# A nanobody against Listeria fleischmannii EIIAB-Man

The target, EIIAB-Man from Listeria fleischmannii: MAYILAGHGQYAVAIKESCQMITGQTELFHAVSFTEDMSVENVSGTYRQICEENNVSAVIVDFIGGTPANAALIVQTEFPDVAIVSGLSLSLALQLSLGESTDSAIHGAKEMLTIVQPKNQFLVQSDEGEEEE

The starting nanobody, numbered sequentially like the target: EVQLVESGGGLVQPGGSLRLSCAASGFDFDEYAMSWVRQAPGKGLEWVSYIAFDGDRSNYADSVKGRFTISRDNSKNTLYLQMNSLRAEDTASYYCARSVIFLLGRAVWGQGTLVTVSS

Modelled complex:
């Protein structure tokens, strides 16, 4: 099982490298960069090749409506079981690399997008009734 | 309500074996990665192992690799840790946790089960 990470410029590459640094995972992610000299066909062709060579579960793109996302929609017509996920972040990618399903990783990434509360930075058992931040 | 309940701990001699279980309820167990973490007396938390939501990927801390085996039965909502060739330094409270999320935020984890390895 593998994932395609895609985004503008070096975004997906940087996230893949950060996940490797944190987890040691080397083969889960295939990063695809979109640059100004590329067409949607260039990007979808790259996705297609990866999907042909790997068991790709999802294409995870930086945001909806850009070329990386539009290219994923094209490739999905050929690989209908491949999901398309928007909102690629380090938190989302880390949770996938650590074995979360796509649905649970999306949920976890949303929870991690928050205002940091200084005194509640440590791990807390949730079954004990979490305190207000 | 999310609950994780560990069991199977006890007193064992060095070189012995134990199998820990973690019964999960209150969430879609088959959607989450699961972990074992441990805490030796007076020490911090140490990650031991994780297993992916579908069981197809797992990994171990170097200190237990080759001796411990993580597994899951999604039909029974149960996580396991088979511990073989136990050593005194394996003495700890063992916790199961939903997700390897302690790197990314708060995790749901159980009350723990004590393993004591002593001759």
């Amino acid at each position: 099982m593998a994932y395609i990470l895609a985004g503008h410029g070096q975004y997906a590459v940087a996230i893949k490298e950060s996940c490797q640094m944190i987890t040691g995972q080397t083969e889960l992610f295939h990063a695809v960069s979109f640059t100004e000299d590329m067409s949607v066909e260039n990007v979808s062709g790259t996705y297609r090749q990866i999907c042909e060579e790997n068991n790709v579960s999802a294409v995870i793109v930086d945001f909806i409506g850009g070329t990386p996302a539009n290219a994923a929609l094209i490739v999905q017509t050929e690989f209908p079981d491949v999901a398309i996920v928007s909102g690629l972040s380090l938190s989302l990618a880390l949770q996938l690399s650590l074995g979360e399903s796509t649905d649970s990783a999306i949920h976890g990434a949303k929870e991690m997008l928050t205002i940091v509360q200084p005194k509640n930075q440590f791990l807390v058992q949730s079954d004990e009734g979490e305190e207000e931040e | 309500e999310v609950q994780l309940v560990e069991s199977g701990g006890g007193l064992v001699q060095p070189g012995g074996s134990l199998r820990l279980s973690c019964a999960a309820s209150g969430f879609d167990f088959d959607e989450y990665a699961m972990s074992w973490v441990r805490q030796a007396p007076g020490k911090g938390l140490e990650w031991v192992s994780y297993i992916a939501f579908d069981g197809d990927r797992s990994n171990y801390a170097d200190s237990v690799k080759g001796r411990f085996t993580i597994s899951r039965d999604n039909s029974k909502n149960t996580l396991y840790l088979q511990m073989n060739s136990l050593r005194a330094e394996d003495t700890a409270s063992y916790y199961c946790a939903r997700s390897v999320i302690f790197l990314l935020g708060r995790a749901v984890w159980g009350q723990g089960t004590l393993v004591t390895v002593s001759s």

All structures and changes in binding described here were predicted by computer, not measured.

## The CDR loops and their target contacts

The first design changed the binder from F to W at position 53 and R to F at position 106. In CDR2, F53 had packed against target M1, E100 and S101 and shared a backbone hydrogen bond with target G99. In CDR3, R106 had formed salt bridges with target E130 and E133. The design ranked worse than the start and could not be placed reliably. Extra bulk or lost charge pairing may have been responsible.

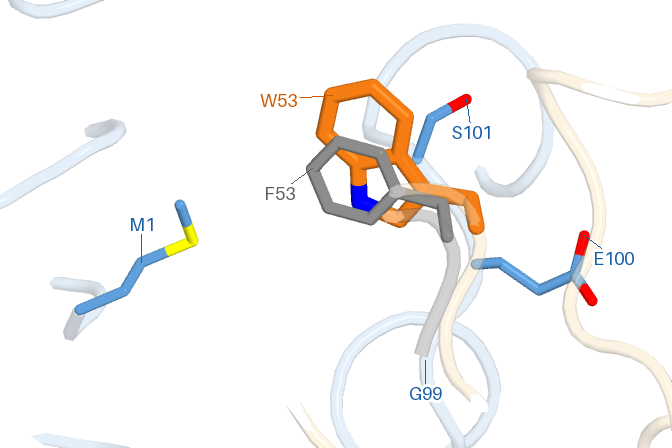
F to W at position 53 near target M1, G99, E100 and S101, with the old side chain gray, the new one orange and target residues blue. Here and below, any dashes link polar atoms that lie close in one sampled model; only those that persist from model to model count as bonds in the text.

The next replacements were Y to E at position 32, in CDR1, and D to E at position 54, in CDR2. Y32 had rested on target S104, while D54 grazed target M1. The design underperformed in silico, leaving its position uncertain. Adding negative charge near target E100 may have been unfavorable.

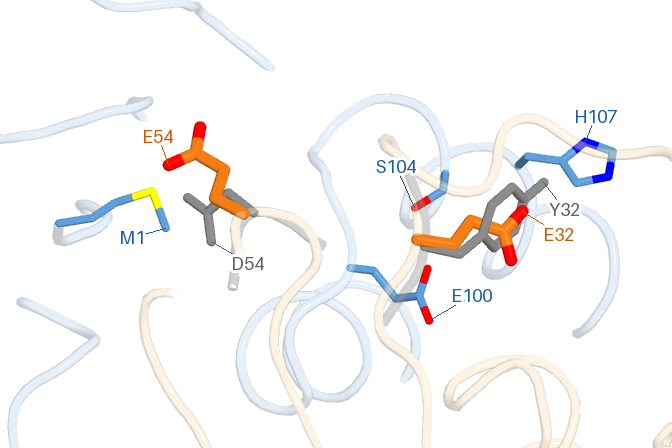
Y to E at position 32 and D to E at position 54, overlaid on the earlier pose near target M1, E100 and S104.

A to G at position 33 accompanied R to N at position 106. CDR1's A33 had packed against target G99, and R106 had paired with the two target glutamates. This was a much poorer predicted binder, with no dependable pose. Glycine removed a packing methyl group and asparagine a charge, and either loss could have mattered.

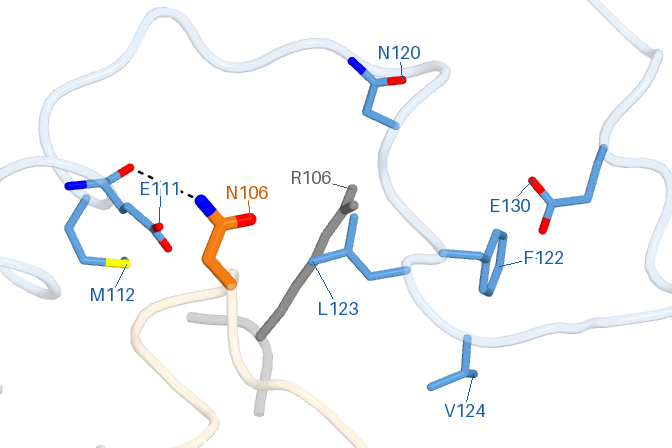
R to N at position 106 near target E111, M112 and E130.

Within CDR2, Y to R at position 50 was paired with F to L at position 53. Y50 had hydrogen-bonded to target Q25 and leaned on target L98, while F53 lay against the target's G99–S101 loop. The modelled interface deteriorated sharply, and no convincing arrangement emerged. Leucine may have covered that loop less well than a flat ring.

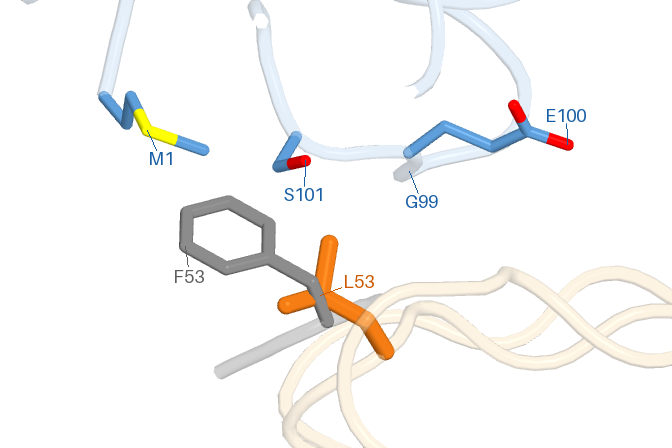
F to L at position 53 near target M1, G99, E100 and S101.

Another design carried E to D at position 31 and A to D at position 107. CDR1's E31 had hydrogen-bonded to target S101 through backbone and side chain, close to the like-charged target D103. CDR3's A107 had brushed target Q125. The pair was predicted to impair binding. In a shifted pose, D31 kept those bonds and packed on target S101, while D107 had no lasting contact. Added negative charge may have suited this acidic target poorly.

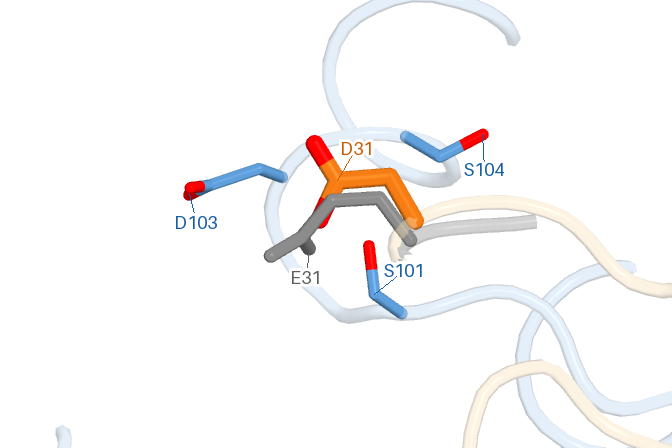
E to D at position 31 near target S101, D103 and S104.

## Around the target's L98–S101 segment

Y to T at position 32 and F to Y at position 53 altered the rings lying against target S104 and the G99–S101 loop, respectively. The design ranked better than the start and became the best design so far. The pose shifted, leaving T32 lightly touching target E100 and S104. Y53 kept the backbone bond and loop packing but left target M1. Binder E31 gained packing on target S101, and binder V100 exchanged target L98 for Q95 and E100. A smaller residue at 32 may have let the binder settle against the loop, though neither replacement was tested alone.

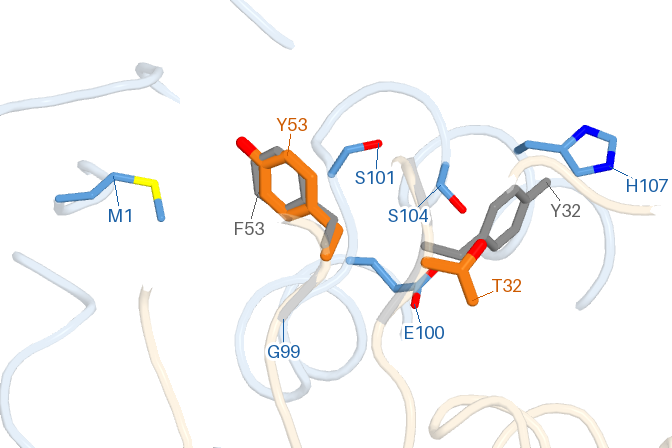
F to Y at position 53 and Y to T at position 32 near target G99, E100, S101 and S104.

On that background came Y to S at position 50 and S to T at position 99. Y50 had contacted target Q25 and L98, which CDR3's S99 only skimmed. The modelled interface improved, and both replacements were carried forward. As the pose adjusted, T99 packed on target L98, plausibly through its added methyl group. S50 had no persistent contact, and the binder also lost a hydrogen bond from R57 to target Q25 and packing between A107 and target L123.

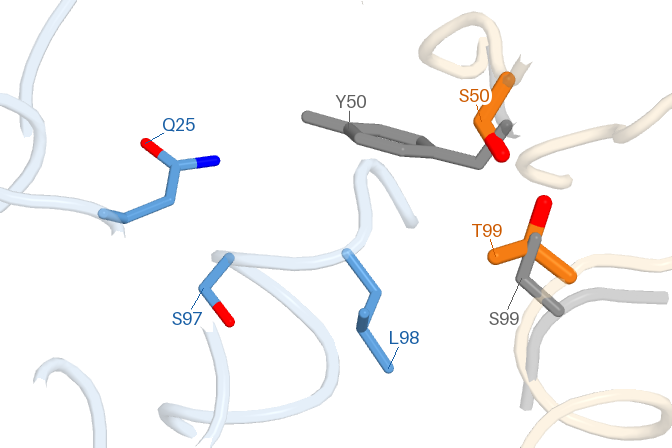
Y to S at position 50 and S to T at position 99 near target Q25, S97 and L98.

The following design combined A to P at position 33 with Y to F at position 53. Both old residues had held the target loop, A33 by packing on G99 and hydrogen-bonding through its backbone to E100. It ranked far below the best design so far. The binder adopted a different pose, with P33 on target T23 and F53 on target G24. Proline lacks a backbone amide hydrogen, which may have undermined the original grip.

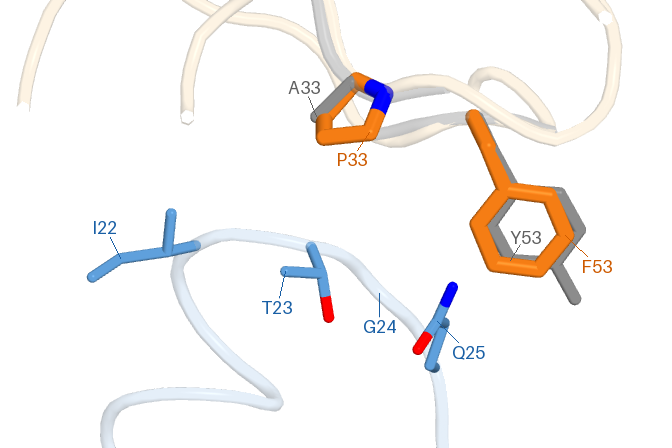
Y to F at position 53 and A to P at position 33 near target T23 and G24, with the old binder overlaid on the new pose.

Three replacements came together: T to S at position 32, A to M at position 52 and Y to F at position 53. T32 had grazed target E100, while A52 packed on target G99 and Y53 lay along the loop. The result was a poorer predicted binder. S32 and F53 kept the old contacts, and both M52 and F53 reached target M1. However, the pose shifted, and binder R57 lost its packing on target L28 and its bonds to the backbone of target L96 and S97. The longer methionine may have displaced CDR2.

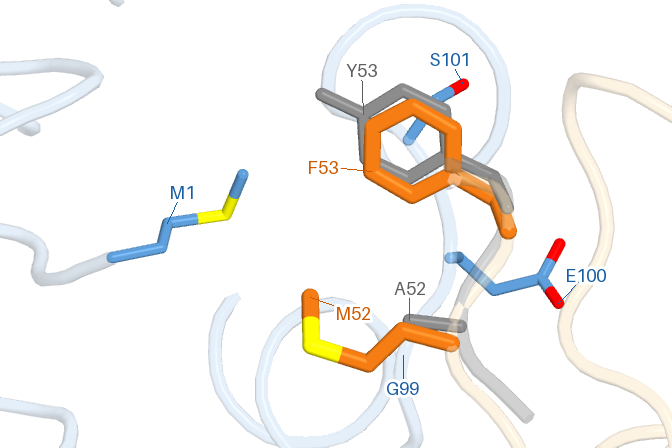
Y to F at position 53 and A to M at position 52 near target M1, G99, E100 and S101.

Y to L at position 53 was then tried with D to M at position 56. Y53 had held the target loop, whereas D56 made only glancing contact with target M1. The design underperformed badly in silico. In a different pose, L53 met target G24 and M56 found no stable partner, again suggesting that leucine was a poor substitute for a ring.

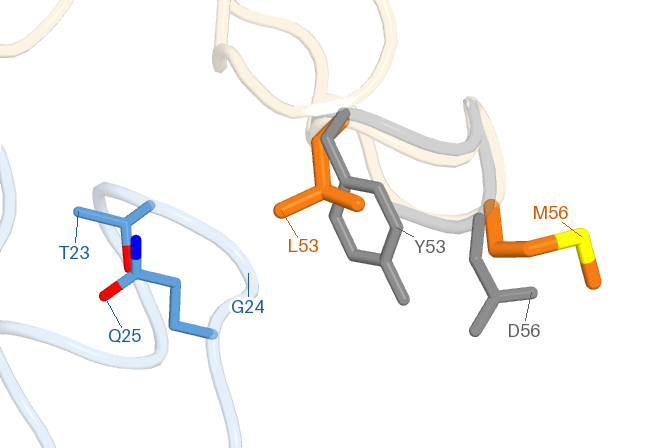
Y to L at position 53 and D to M at position 56 near target T23, G24 and Q25, with the old binder overlaid on the new pose.

## CDR3 and the target's helices

D to I at position 56, I to L at position 101 and L to Y at position 104 changed loosely engaged residues. D56 had brushed target M1, I101 no longer had a steady contact, and L104 just reached the helical target M112. The combination was predicted to improve binding and became the best design so far. Y104 packed on target M112, while I56 and L101 had no consistent partners. With a shift in pose, binder T32 gained packing on target E100 and binder L103 lost it on target L98. Aromatic packing against methionine or removal of an acidic side chain could explain the gain.

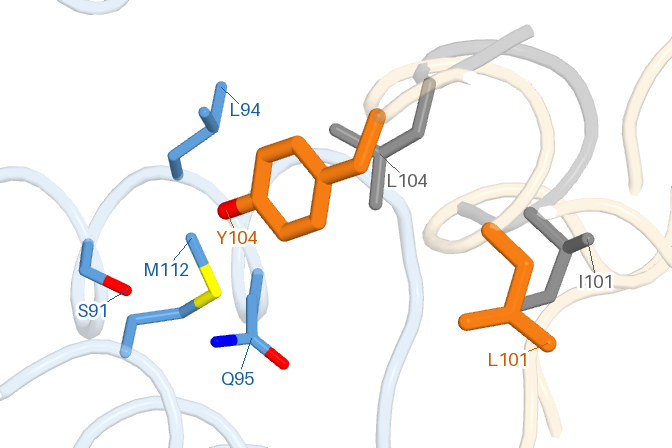
L to Y at position 104 and I to L at position 101 near target L94, Q95 and M112.

Next came A to Y at position 33, Y to T at position 53 and Y to A at position 104. The first two sites had held the target loop, and the third had covered target M112. The modelled interface deteriorated greatly, with no trustworthy pose. Crowding at 33 and the loss of two rings were all plausible causes.

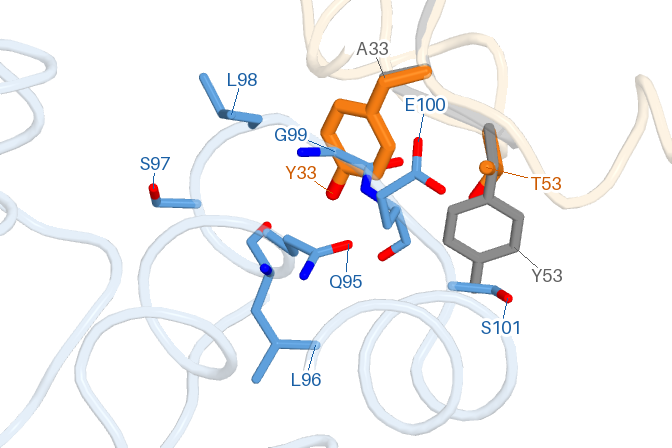
A to Y at position 33 and Y to T at position 53, overlaid on the earlier pose near target L98 through S101.

G to Y at position 105 and R to I at position 106 affected CDR3 residues that by then had no sustained target contact. The design ranked far worse. Neither new residue engaged the target, and binder L103 regained packing on target L98, so the contacts did not explain the decline.

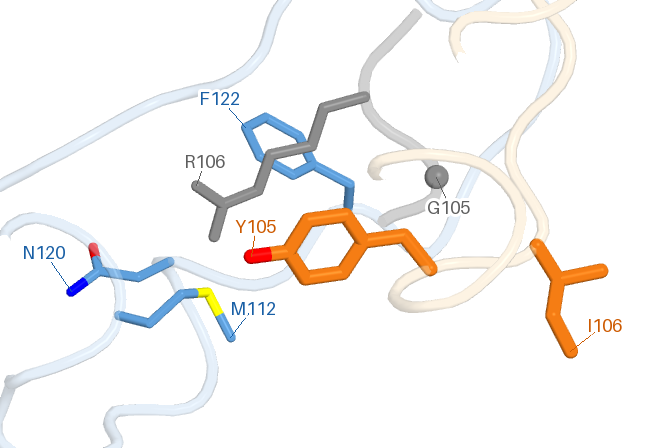
G to Y at position 105 and R to I at position 106 near target M112, N120 and F122.

## Contacts with target S101 and L96–L98

E to M at position 31 was combined with T to I at position 99. E31 had hydrogen-bonded to and packed on target S101, and T99 had rested on target L98. The design underperformed the best design so far in silico. In the shifted pose, M31 kept the backbone bonds and packed on target S101 and D103, while I99 still met target L98. Losing the side-chain hydrogen bond at 31 may have contributed.

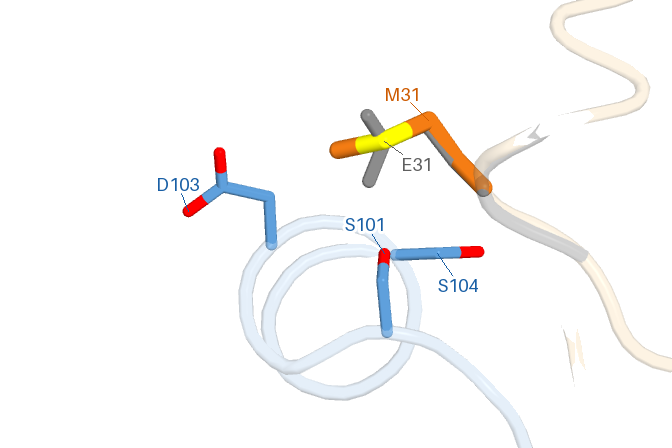
E to M at position 31 near target S101, D103 and S104, with the old binder overlaid on the new pose.

T to F at position 99 and Y to M at position 104 changed the residues packing on target L98 and M112, respectively. These were predicted to impair binding. Both contacts survived a shift in pose, and M104 also reached target E111. The contacts offered no clear explanation, although phenylalanine may have been too bulky.

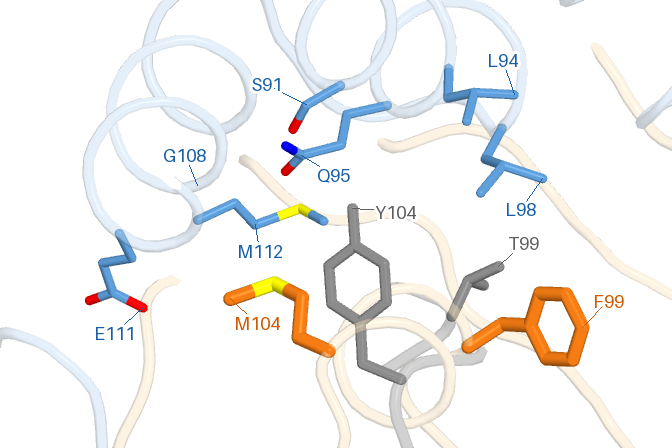
Y to M at position 104 and T to F at position 99 near target L98, E111 and M112.

E to I at position 31 and Y to R at position 53 replaced two residues that had both contacted target S101. This was a far poorer predicted binder, and its placement was unresolved. Removing a hydrogen-bonding side chain and a ring together may have loosened the hold on the loop.

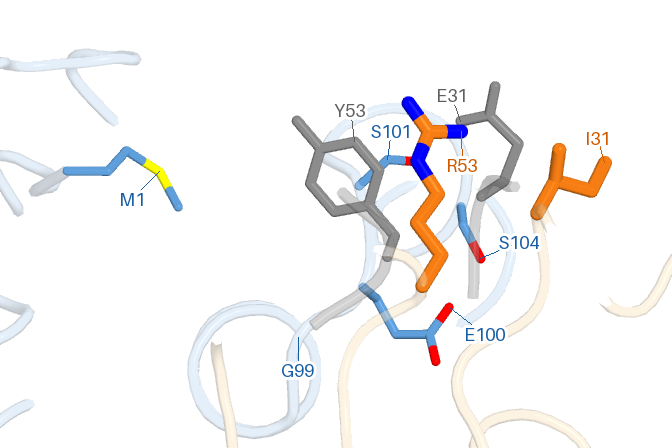
Y to R at position 53 and E to I at position 31 near target G99, E100 and S101.

A further design introduced A to L at position 33, Y to F at position 53 and R to K at position 57. A33 and Y53 had gripped the target loop, while R57 packed on target L28 and bonded to the backbone of target L96 and S97. It ranked much worse and gave no reliable pose. Leucine may have crowded target G99, and lysine lacks arginine's broad array of hydrogen-bond donors.

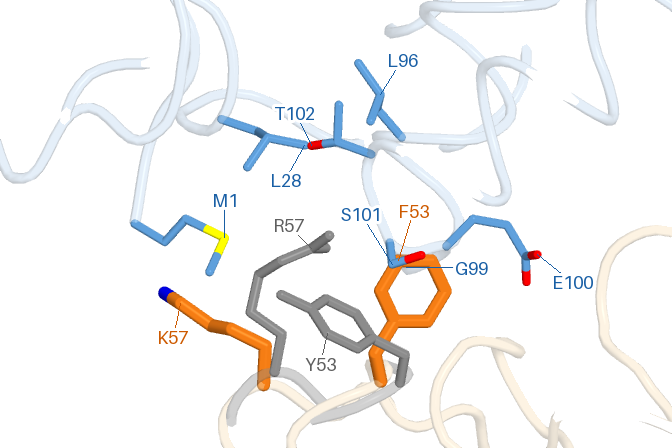
R to K at position 57 and Y to F at position 53, overlaid on the earlier pose near target L28, L96 and G99.

Y to T at position 53 was also paired with R to K at position 57, altering the same CDR2 contacts with the target loop and helix backbone. The modelled interface deteriorated severely, with no credible placement. Either the missing ring or the missing guanidinium group could have been responsible.

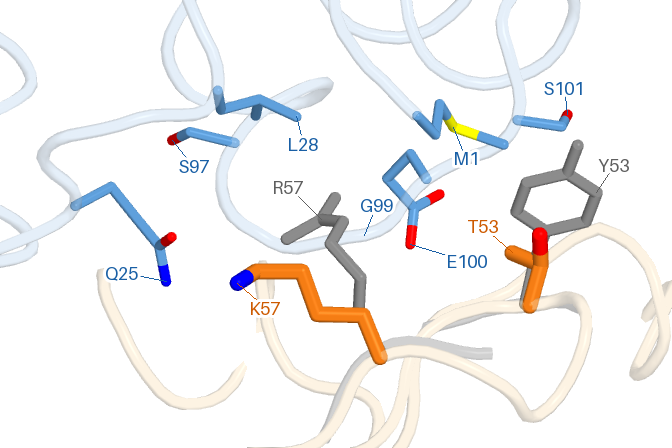
R to K at position 57 and Y to T at position 53, overlaid on the earlier pose near target L28, S97 and G99.

## The interface as a whole

The best design overall carried T32, S50, Y53, I56, T99, L101 and Y104. It ranked far better than the start, with moderate confidence in its predicted interface.

Its sequence: EVQLVESGGGLVQPGGSLRLSCAASGFDFDETAMSWVRQAPGKGLEWVSSIAYDGIRSNYADSVKGRFTISRDNSKNTLYLQMNSLRAEDTASYYCARTVLFLYGRAVWGQGTLVTVSS

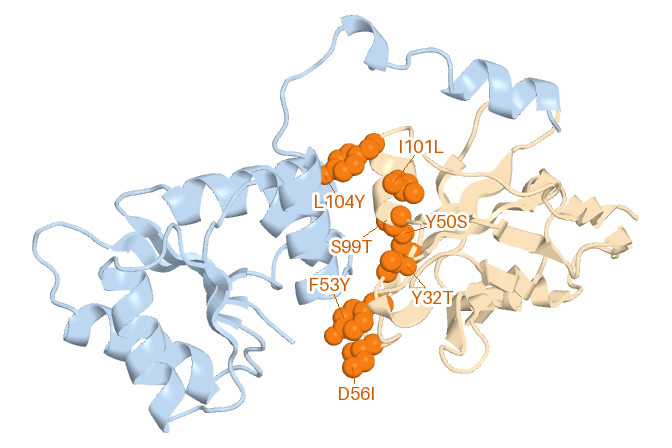
The final complex, with the target pale blue, the binder pale orange and side chains differing from the start as orange spheres.

The predictions favored a close grip on the target's G99–S101 loop. On the binder, this meant glutamate at 31 to hydrogen-bond with target S101, threonine at 32 against target E100, small alanines at 33 and 52 against target G99, and an aromatic ring, preferably tyrosine, at 53. Arginine at 57 suited the backbone of target L96 and S97. Along the target's helices, the favored binder residues were a compact T99 on L98, a nonpolar V100 on Q95 and L98, L103 on L94, and an aromatic Y104 on M112.

The predictions disfavored designs that replaced binder A33 or R57, put tryptophan or a nonaromatic residue at 53, enlarged 52 or T99, added negative charge, or changed G105 and R106 together. Because every design combined replacements, these preferences remained inferences rather than isolated effects.